# Editing a nanobody against a Bacillaceae DUF1643 protein

The target is a DUF1643 domain-containing protein from Bacillaceae.

Target sequence: MTEVYFSKYCIEAEIKAKFNETGEYRYLLTVPFKGRDNSKHAVVIMKNPSNAGKQDENGKYISDDTVYRVLDYLFKNENNYSKVTILNLFPQIGGETKNIKDNIKTKIGKQFIQKNDKFIRNYLLELSKLKEEYHIIAAWGAYSKITESLYKQRIRDMFGLVKDQNVYRVGKMVGDRQLYPGNGKYWYDYKELLPYPGTGIH

Starting nanobody, numbered sequentially along the chain: QVKLEESGGGLVQAGGSLRLSCAASGSTQLLNSMGWFRQAPGKEREFVADINLLVDIAYYADSVKGRFTIYRDNYKNTVYLQMNSLKPEDTAVYYCNARNTVEDREYWGQGTQVTVSS

Modelled complex:
């Protein structure tokens, strides 16, 4: 399979990727953009990670189609973001939602969800100490093949981590859920970041 | 799982400078902070400085602010402590410390002696 790489506007040498020891779970991927000095930081919370942020045999960072589209959208966004950080509802790397469904039923999978939430809480706390403006963007999707009650609970838990902050969305809501950005086509139809309903209250 | 190797200690006259280094190896992906503590004879170990590895925020004990600077290599898990305007009361064994709060783990180096003569 041909690898997808990061675009030329990315500062590849400054990419940060945080995996667990085995590389089966990714907690964070940060990709800075060239030529963006006094700019905003986009913190995107997606459903689950890919292998993006690993290195190939030549040490070059690997991306994927979804990450590429998210970065391209945000690079071109009118907010002129300086970098993008990708966080996730579920930390397990996987190409298929089925793999996540099975993993979250296990003791180990549940432990990594707890570790993921701890990582995100600590990261957002430290981020809040910087003068740099950041925007939290909900991008986990409106539908998942994960059991609906479990998916809703993860979203509630994630809102617990970002409470009292302004959260934004890309695209329309389907019921009480945001559209999943796995197809870049859906994102390009929506040029503005819109407030996520019910955030910023408390 | 994480090994910390300190270097750069030694004997120096008051007013002088030293730079300590701490290299982290092993499972370093999830370290969220690295820093330095020190312990003088007959005293408890005390915080000196640390740096958050995700956002690069440095924090200092009041006793060393303005004299010590902590920083890291962007491409390595190595942190440095530049110690300027050293005083005899800075004499201590300096320990590198690293934390992984996701795993609730803390790691310590073996320590390096810094001796500041009058």
């Amino acid at each position: 399979m041909t690898e997808v790489y990061f675009s030329k506007y990315c500062i590849e040498a400054e990419i940060k990727a945080k995996f667990n020891e085995t590389g089966e779970y990714r907690y964070l991927l940060t990709v800075p953009f060239k030529g963006r000095d006094n700019s905003k930081h986009a913190v995107v919370i997606m459903k689950n990670p890919s292998n993006a942020g690993k290195q190939d045999e030549n040490g070059k960072y690997i991306s994927d189609d979804t990450v590429y589209r998210v970065l391209d959208y945000l690079f071109k966004n009118e907010n002129n973001y300086s970098k993008v950080t990708i966080l996730n509802l579920f930390p397990q790397i996987g190409g298929e939602t089925k793999n996540i469904k099975d993993n979250i039923k296990t003791k180990i999978g549940k432990q990594f969800i707890q570790k993921n939430d701890k990582f995100i809480r600590n990261y957002l706390l430290e981020l809040s100490k910087l003068k740099e403006e950041y925007h939290i963007i909900a991008a986990w999707g409106a539908y998942s093949k994960i059991t609906e009650s479990l998916y809703k609970q993860r979203i509630r838990d994630m809102f617990g981590l970002v409470k009292d902050q302004n959260v934004y969305r890309v695209g329309k809501m389907v019921g009480d859920r945001q559209l999943y950005p796995g197809n870049g086509k859906y994102w390009y139809d929506y040029k503005e970041l819109l407030p996520y309903p019910g955030t910023g209250i408390h | 799982q994480v090994k910390l190797e300190e270097s750069g200690g030694g004997l120096v006259q008051a007013g002088g400078s030293l730079r300590l280094s701490c290299a982290a190896s092993g499972s370093t992906q999830l370290l969220n902070s690295m820093g330095w503590f020190r312990q003088a004879p007959g005293k408890e170990r005390e915080f000196v400085a640390d740096i958050n590895l995700l956002v690069d925020i440095a924090y200092y004990a009041d006793s060393v602010k303005g004299r010590f600077t902590i920083y890291r290599d962007n491409y390595k898990n190595t942190v440095y402590l530049q110690m300027n305007s050293l005083k005899p009361e800075d004499t201590a064994v300096y320990y590198c410390n690293a934390r992984n709060t996701v795993e609730d783990r803390e790691y310590w180096g073996q320590g390096t002696q810094v001796t500041v003569s009058s």

All structures and binding outcomes here are computed predictions, with no affinity measurements behind them.

## Round 1: Glu103Asp

Glu103Asp, in CDR3, leaves the ranking essentially unchanged, and the starting design stays. Glutamate both lies against target Lys115 and forms a salt bridge with it. The shorter aspartate keeps only the bridge, which suggests that charge matters more than packing here.

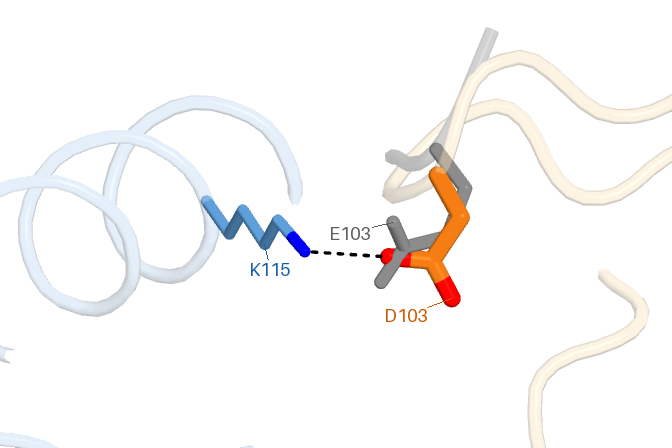
Glu103Asp beside target Lys115, with the old side chain gray, the new one orange and the target blue. The close-ups each come from a single predicted structure, whose polar contacts are dashed; the text counts only contacts that most of the models share.

## Round 2: Thr101Arg

With Thr101Arg in CDR3, the design scores about level with the start, and the edit is not kept. Arginine trades threonine's hydrogen bond to target Asn122 for a salt bridge with target Glu126, apparently an even exchange. The backbone hydrogen bond to target Lys118 persists.

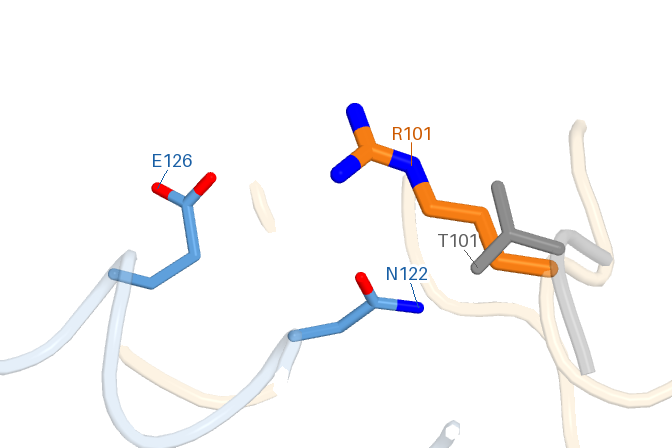
Thr101Arg with target Asn122 and Glu126.

## Round 3: Glu103Asn

Glu103Asn is expected to hurt and is dropped. The variant cannot be placed reliably on the target, so its contacts are unknown. Asparagine is close in size to the tolerated aspartate but neutral, which points to loss of the salt bridge with target Lys115 as the likely cost.

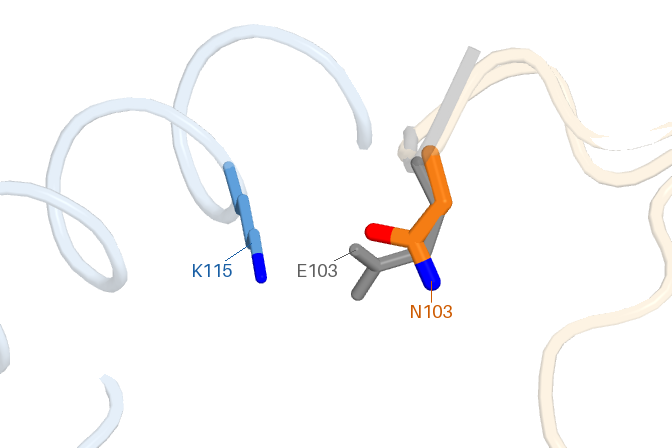
Glu103Asn with target Lys115.

## Round 4: Thr101Ser

The predicted effect of Thr101Ser is neutral, so threonine stays. Serine preserves both the hydrogen bond to target Asn122 and the backbone bond to target Lys118. Threonine's extra methyl group seems to contribute little.

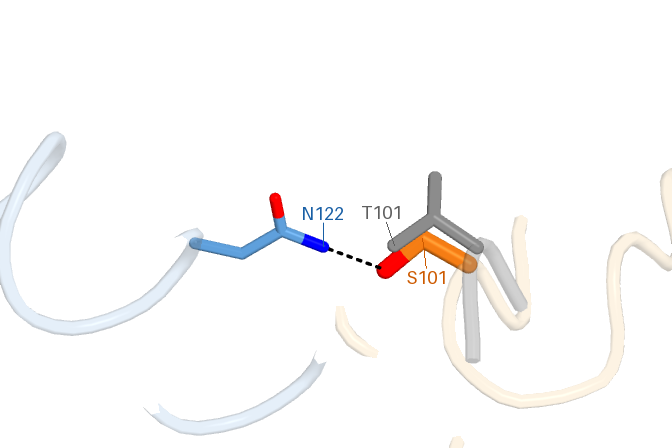
Thr101Ser with target Asn122.

## Round 5: Glu103Asn/Arg105Ser

The CDR3 pair Glu103Asn/Arg105Ser ranks lower than the start and is set aside. No dependable binding geometry emerges. Binder Arg105 has no consistent target contact beforehand, while Glu103Asn already hurts alone, so removing the charge facing target Lys115 could be explanation enough.

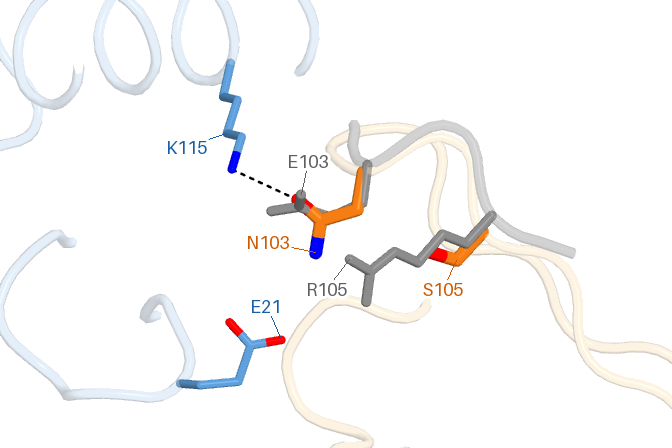
Glu103Asn/Arg105Ser with target Glu21 and Lys115.

## Round 6: Ser27Arg/Glu103Met

Ser27Arg/Glu103Met scores far below the start, and neither edit is kept. In CDR1, a bulky arginine replaces the serine that touches and hydrogen-bonds to target Glu21. In CDR3, methionine offers no charge to target Lys115. The variant's placement is uncertain, and the damage cannot be divided between the edits.

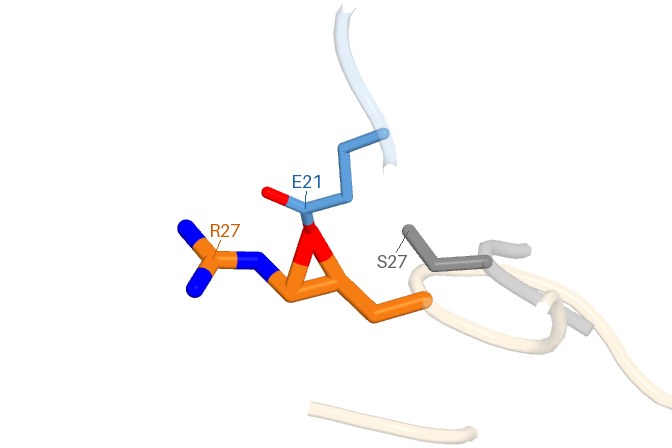
Ser27Arg with target Glu21.

## Round 7: Leu30Val

With Leu30Val in CDR1, the modelled interaction gets much stronger, and this becomes the best design so far. Leucine rests against target Tyr27, whereas the shorter, branched valine meets target Asn20 and Glu21. Binder Gln29 now lies against target Phe19 and pairs with it backbone to backbone, and binder Gln1 gains a backbone hydrogen bond to target Glu21.

The smaller side chain may let CDR1 settle along the target strand that carries Phe19. That appears to outweigh the loss of binder Asn52's packing against target Glu126, binder Val55's contact with target Leu130, and binder Thr101's hydrogen bond to target Asn122.

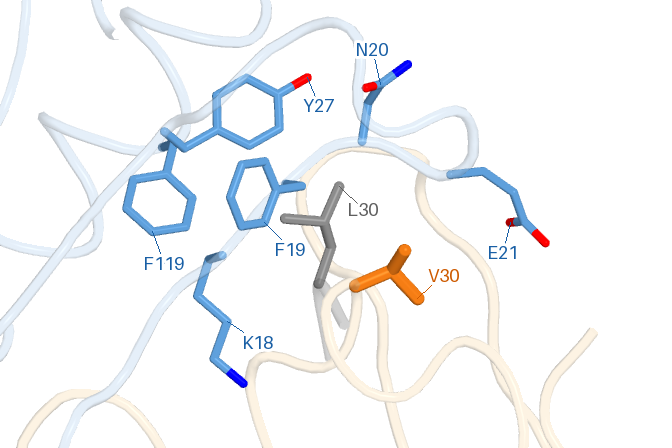
Leu30Val among target Lys18, Phe19, Asn20, Glu21, Tyr27 and Phe119.

## Round 8: Asn52Tyr

Asn52Tyr, in CDR2, has a strongly negative predicted effect and is discarded. Asparagine only grazes target Glu126, while tyrosine presses against it and hydrogen-bonds to target Asn122. Binder Ile57 and Tyr59 also gain packing against that glutamate, and binder Leu54 reaches target Leu28.

However, binder Gln29 loses its backbone pairing and packing with target Phe19, and binder Gln1 loses its bond to target Glu21. Making room for the ring plausibly shifts the nanobody at the expense of more valuable CDR1 contacts.

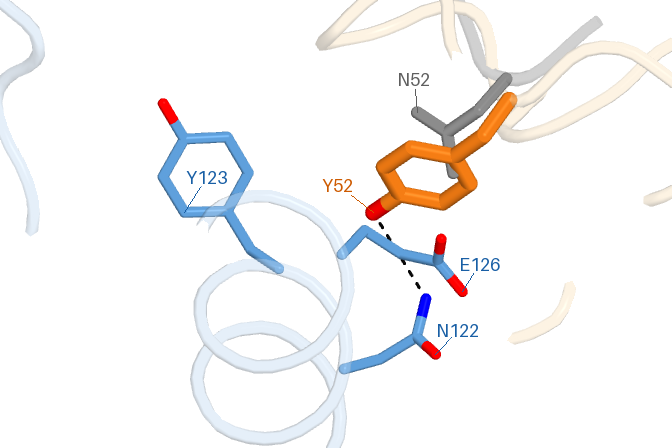
Asn52Tyr with target Asn122, Tyr123 and Glu126.

## Round 9: Leu54His

Leu54His, in CDR2, is expected to help and is carried forward with Val30. Histidine retains leucine's packing against target Lys18, Phe119 and Tyr123 and adds target Leu28, though the backbone hydrogen bond to target Lys16 disappears.

CDR1 also adjusts. Binder Gln29 hydrogen-bonds to the backbone of target Gly53, and binder Asn32 and the Val30 backbone bond to target Lys18. Backbone bonds from binder Leu31 to that lysine and from binder Gln1 to target Glu21 are lost. A flat, polar ring may suit this mixed aromatic and charged patch, but the benefit could equally come from the CDR1 rearrangement.

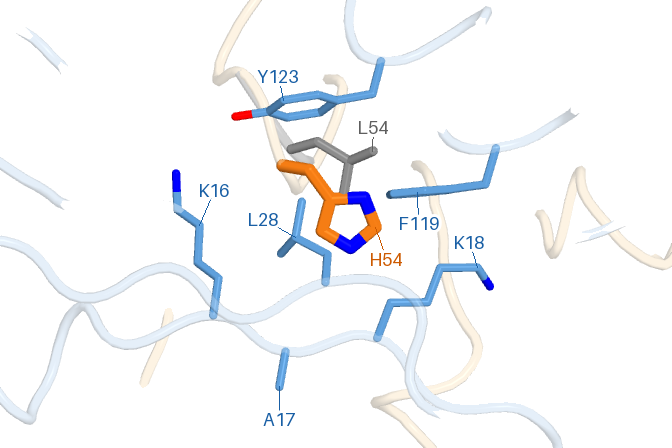
Leu54His among target Lys16, Ala17, Lys18, Leu28, Phe119 and Tyr123.

## Round 10: Tyr59Glu/Thr101Glu

Tyr59Glu/Thr101Glu ranks far lower than the best design so far and is dropped. In CDR2, Tyr59 hydrogen-bonds to target Glu126 and Lys129 and leans on the former, while its replacement makes only marginal contact with the lysine. Binder position 101 keeps its backbone bond to target Lys118, but binder Gln29 loses its bond to target Gly53.

Losing the tyrosine's contacts is a plausible cause, as is added negative charge near target Glu126, although neither edit is tested alone.

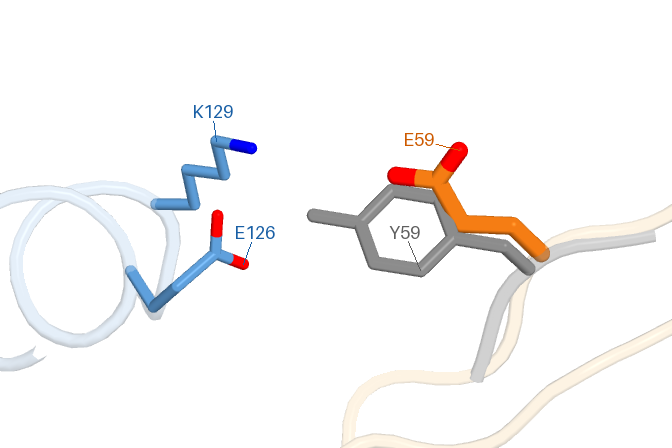
Tyr59Glu with target Glu126 and Lys129.

## Round 11: Val30Met

The modelled interaction gets much weaker with Val30Met, so valine stays. Valine touches target Glu21 and makes a backbone bond to target Lys18. Methionine instead reaches the target's aromatic Phe19, Tyr27 and Phe119.

Binder Ser27 regains its contacts with target Glu21, and binder Gln29 swaps its backbone pairing with target Phe19 for a different hydrogen bond to that backbone. The bonds from binder Gln29 to target Gly53 and from binder Asn32 to target Lys18 vanish. Like leucine before it, a longer side chain seems to draw CDR1 out of its preferred alignment.

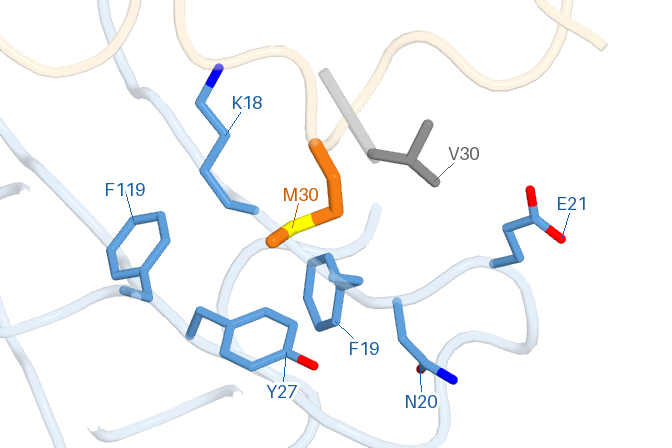
Val30Met among target Lys18, Phe19, Asn20, Glu21, Tyr27 and Phe119.

## Round 12: Asn32Asp/Thr101Asn

Asn32Asp/Thr101Asn scores above the best design so far, and both edits are adopted. In CDR1, aspartate still lies against target Lys18 but turns the hydrogen bond into a salt bridge, adding complementary charge with little change in shape. Binder Asn101 keeps the backbone bond to target Lys118. The new bridge is a chemically reasonable explanation, but the pairing leaves each edit's share unresolved.

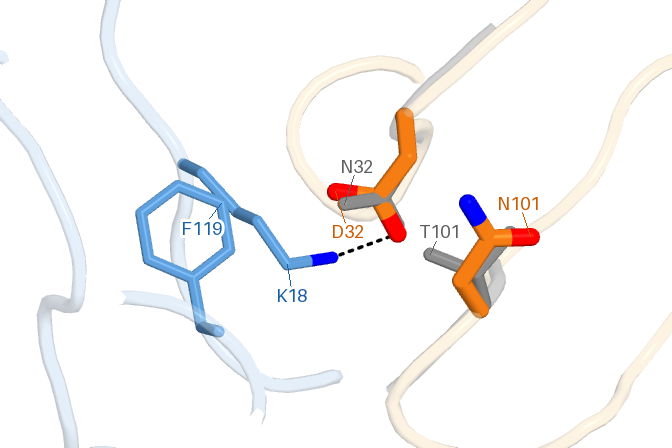
Asn32Asp/Thr101Asn with target Lys18 and Phe119.

## Round 13: Asp32Val/Asn52His

Asp32Val/Asn52His is expected to hurt badly and is not kept. The prediction settles on no trustworthy complex, so any explanation rests on the earlier contacts. Valine cannot form the salt bridge with target Lys18, and histidine adds bulk where asparagine just brushes target Asn122 and Glu126. Either or both could be responsible.

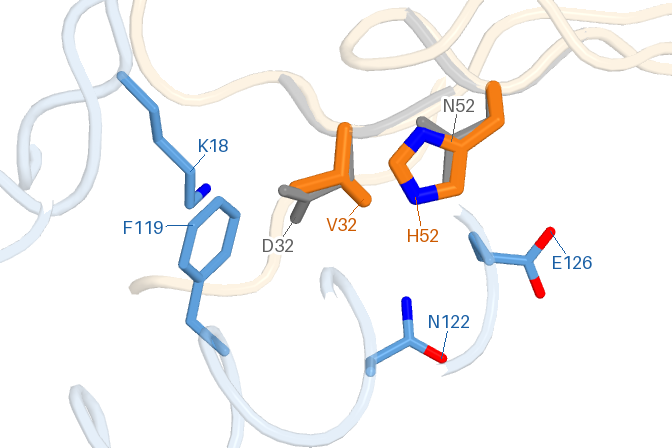
Asp32Val/Asn52His laid onto the earlier design's pose, with target Lys18, Phe119, Asn122 and Glu126.

## Round 14: His54Leu

The reversion His54Leu makes no clear difference to the ranking, and histidine is retained. Leucine holds on to target Lys18 and Phe119 but gives up target Leu28 and Tyr123, while binder Tyr107 gains a hydrogen bond to target Glu21. Histidine's earlier advantage thus seems to depend on context, perhaps fading once binder Asp32 secures target Lys18.

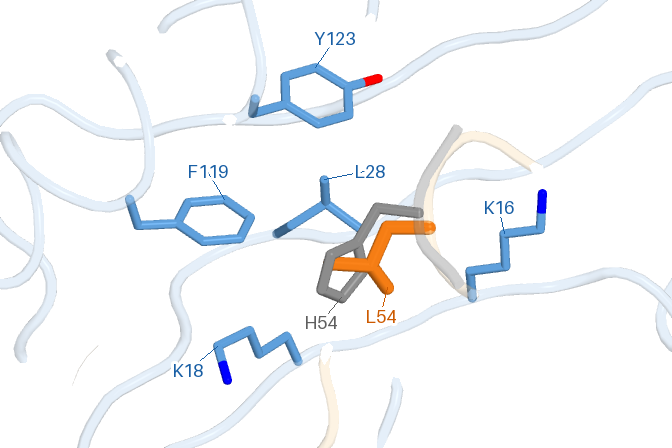
His54Leu among target Lys16, Lys18, Leu28, Phe119 and Tyr123.

## Round 15: Asp104Glu

Asp104Glu, in CDR3, ranks alongside the best design so far and is not adopted. Both acids form a salt bridge with target Lys118, whose flexible side chain can probably absorb the difference in length.

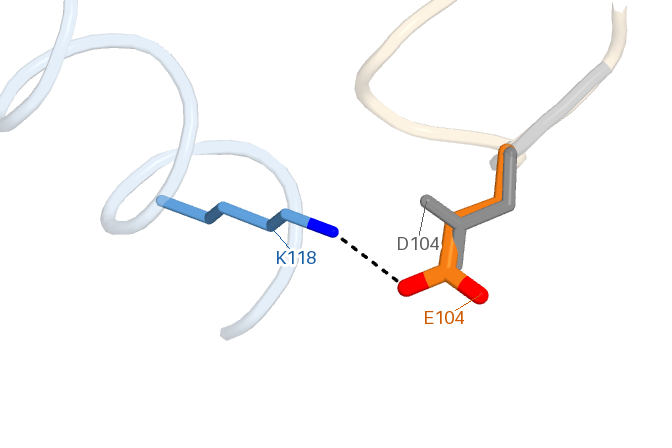
Asp104Glu with target Lys118.

## Round 16: Glu103Asp/Arg105Lys

For Glu103Asp/Arg105Lys the predicted effect is negligible, and the design stays as it is. Aspartate again keeps the salt bridge to target Lys115 without the packing. Binder Arg105 by now forms a salt bridge with target Glu21, and lysine does the same. Preserving the charges appears sufficient.

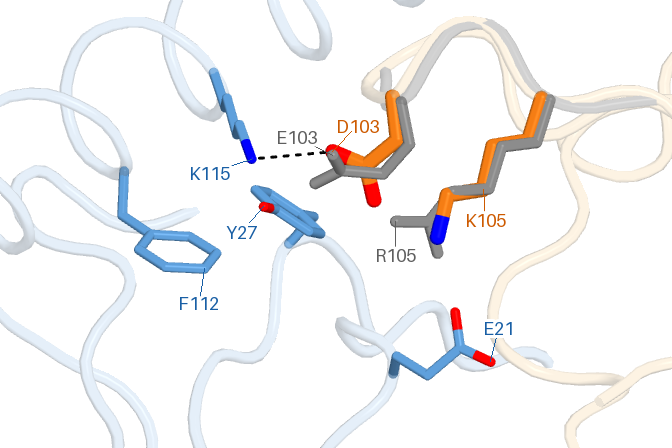
Glu103Asp/Arg105Lys with target Glu21, Tyr27, Phe112 and Lys115.

## The final design

The best design overall comes from round 12 and carries Leu30Val/Asn32Asp/Leu54His/Thr101Asn. It ranks far higher than the start, and its interface is predicted with confidence.

Final sequence: QVKLEESGGGLVQAGGSLRLSCAASGSTQVLDSMGWFRQAPGKEREFVADINLHVDIAYYADSVKGRFTIYRDNYKNTVYLQMNSLKPEDTAVYYCNARNNVEDREYWGQGTQVTVSS

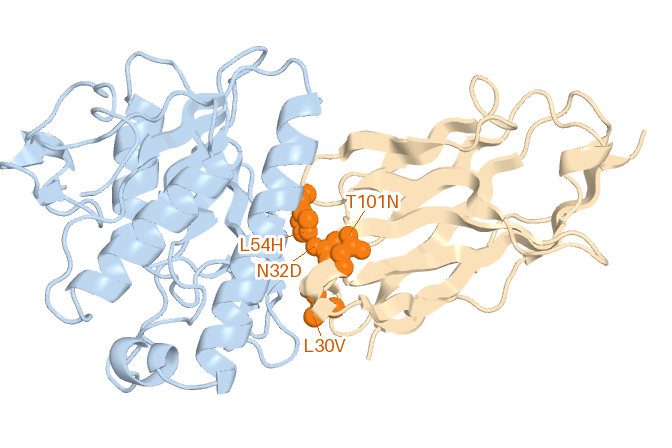
The whole final complex, with the target pale blue, the binder pale orange and the side chains that differ from the start as orange spheres.

## What this target wants from a binder

In CDR1, the predictions favor a compact valine at position 30, with Gln29 paired to the backbone of target Phe19. The preferred design also sets Asp32 against target Lys18, a central residue that binder Val30, His54, Asn100 and Val102 contact as well.

In CDR2, they favor covering the target's hydrophobic helix face. Histidine or, in the final setting, leucine at 54 meets target Phe119. The unedited Val55 and Ile57 together cover target Tyr123, Leu127 and Leu130, and Tyr59 hydrogen-bonds to target Glu126 and Lys129.

In CDR3, they favor complementary charges, with some freedom in length: acids at 103 and 104 for target Lys115 and Lys118, and a basic residue at 105 for target Glu21. Position 101 bonds through its backbone and accepts several side chains.

The predictions argue against a neutral residue at binder position 103, a long side chain at 30 and a bulky ring at 52. Replacing binder Asp32 or Tyr59 also looks risky, though that evidence comes from paired edits. Extra packing is not expected to pay when it pulls CDR1 out of its backbone pairing with the target.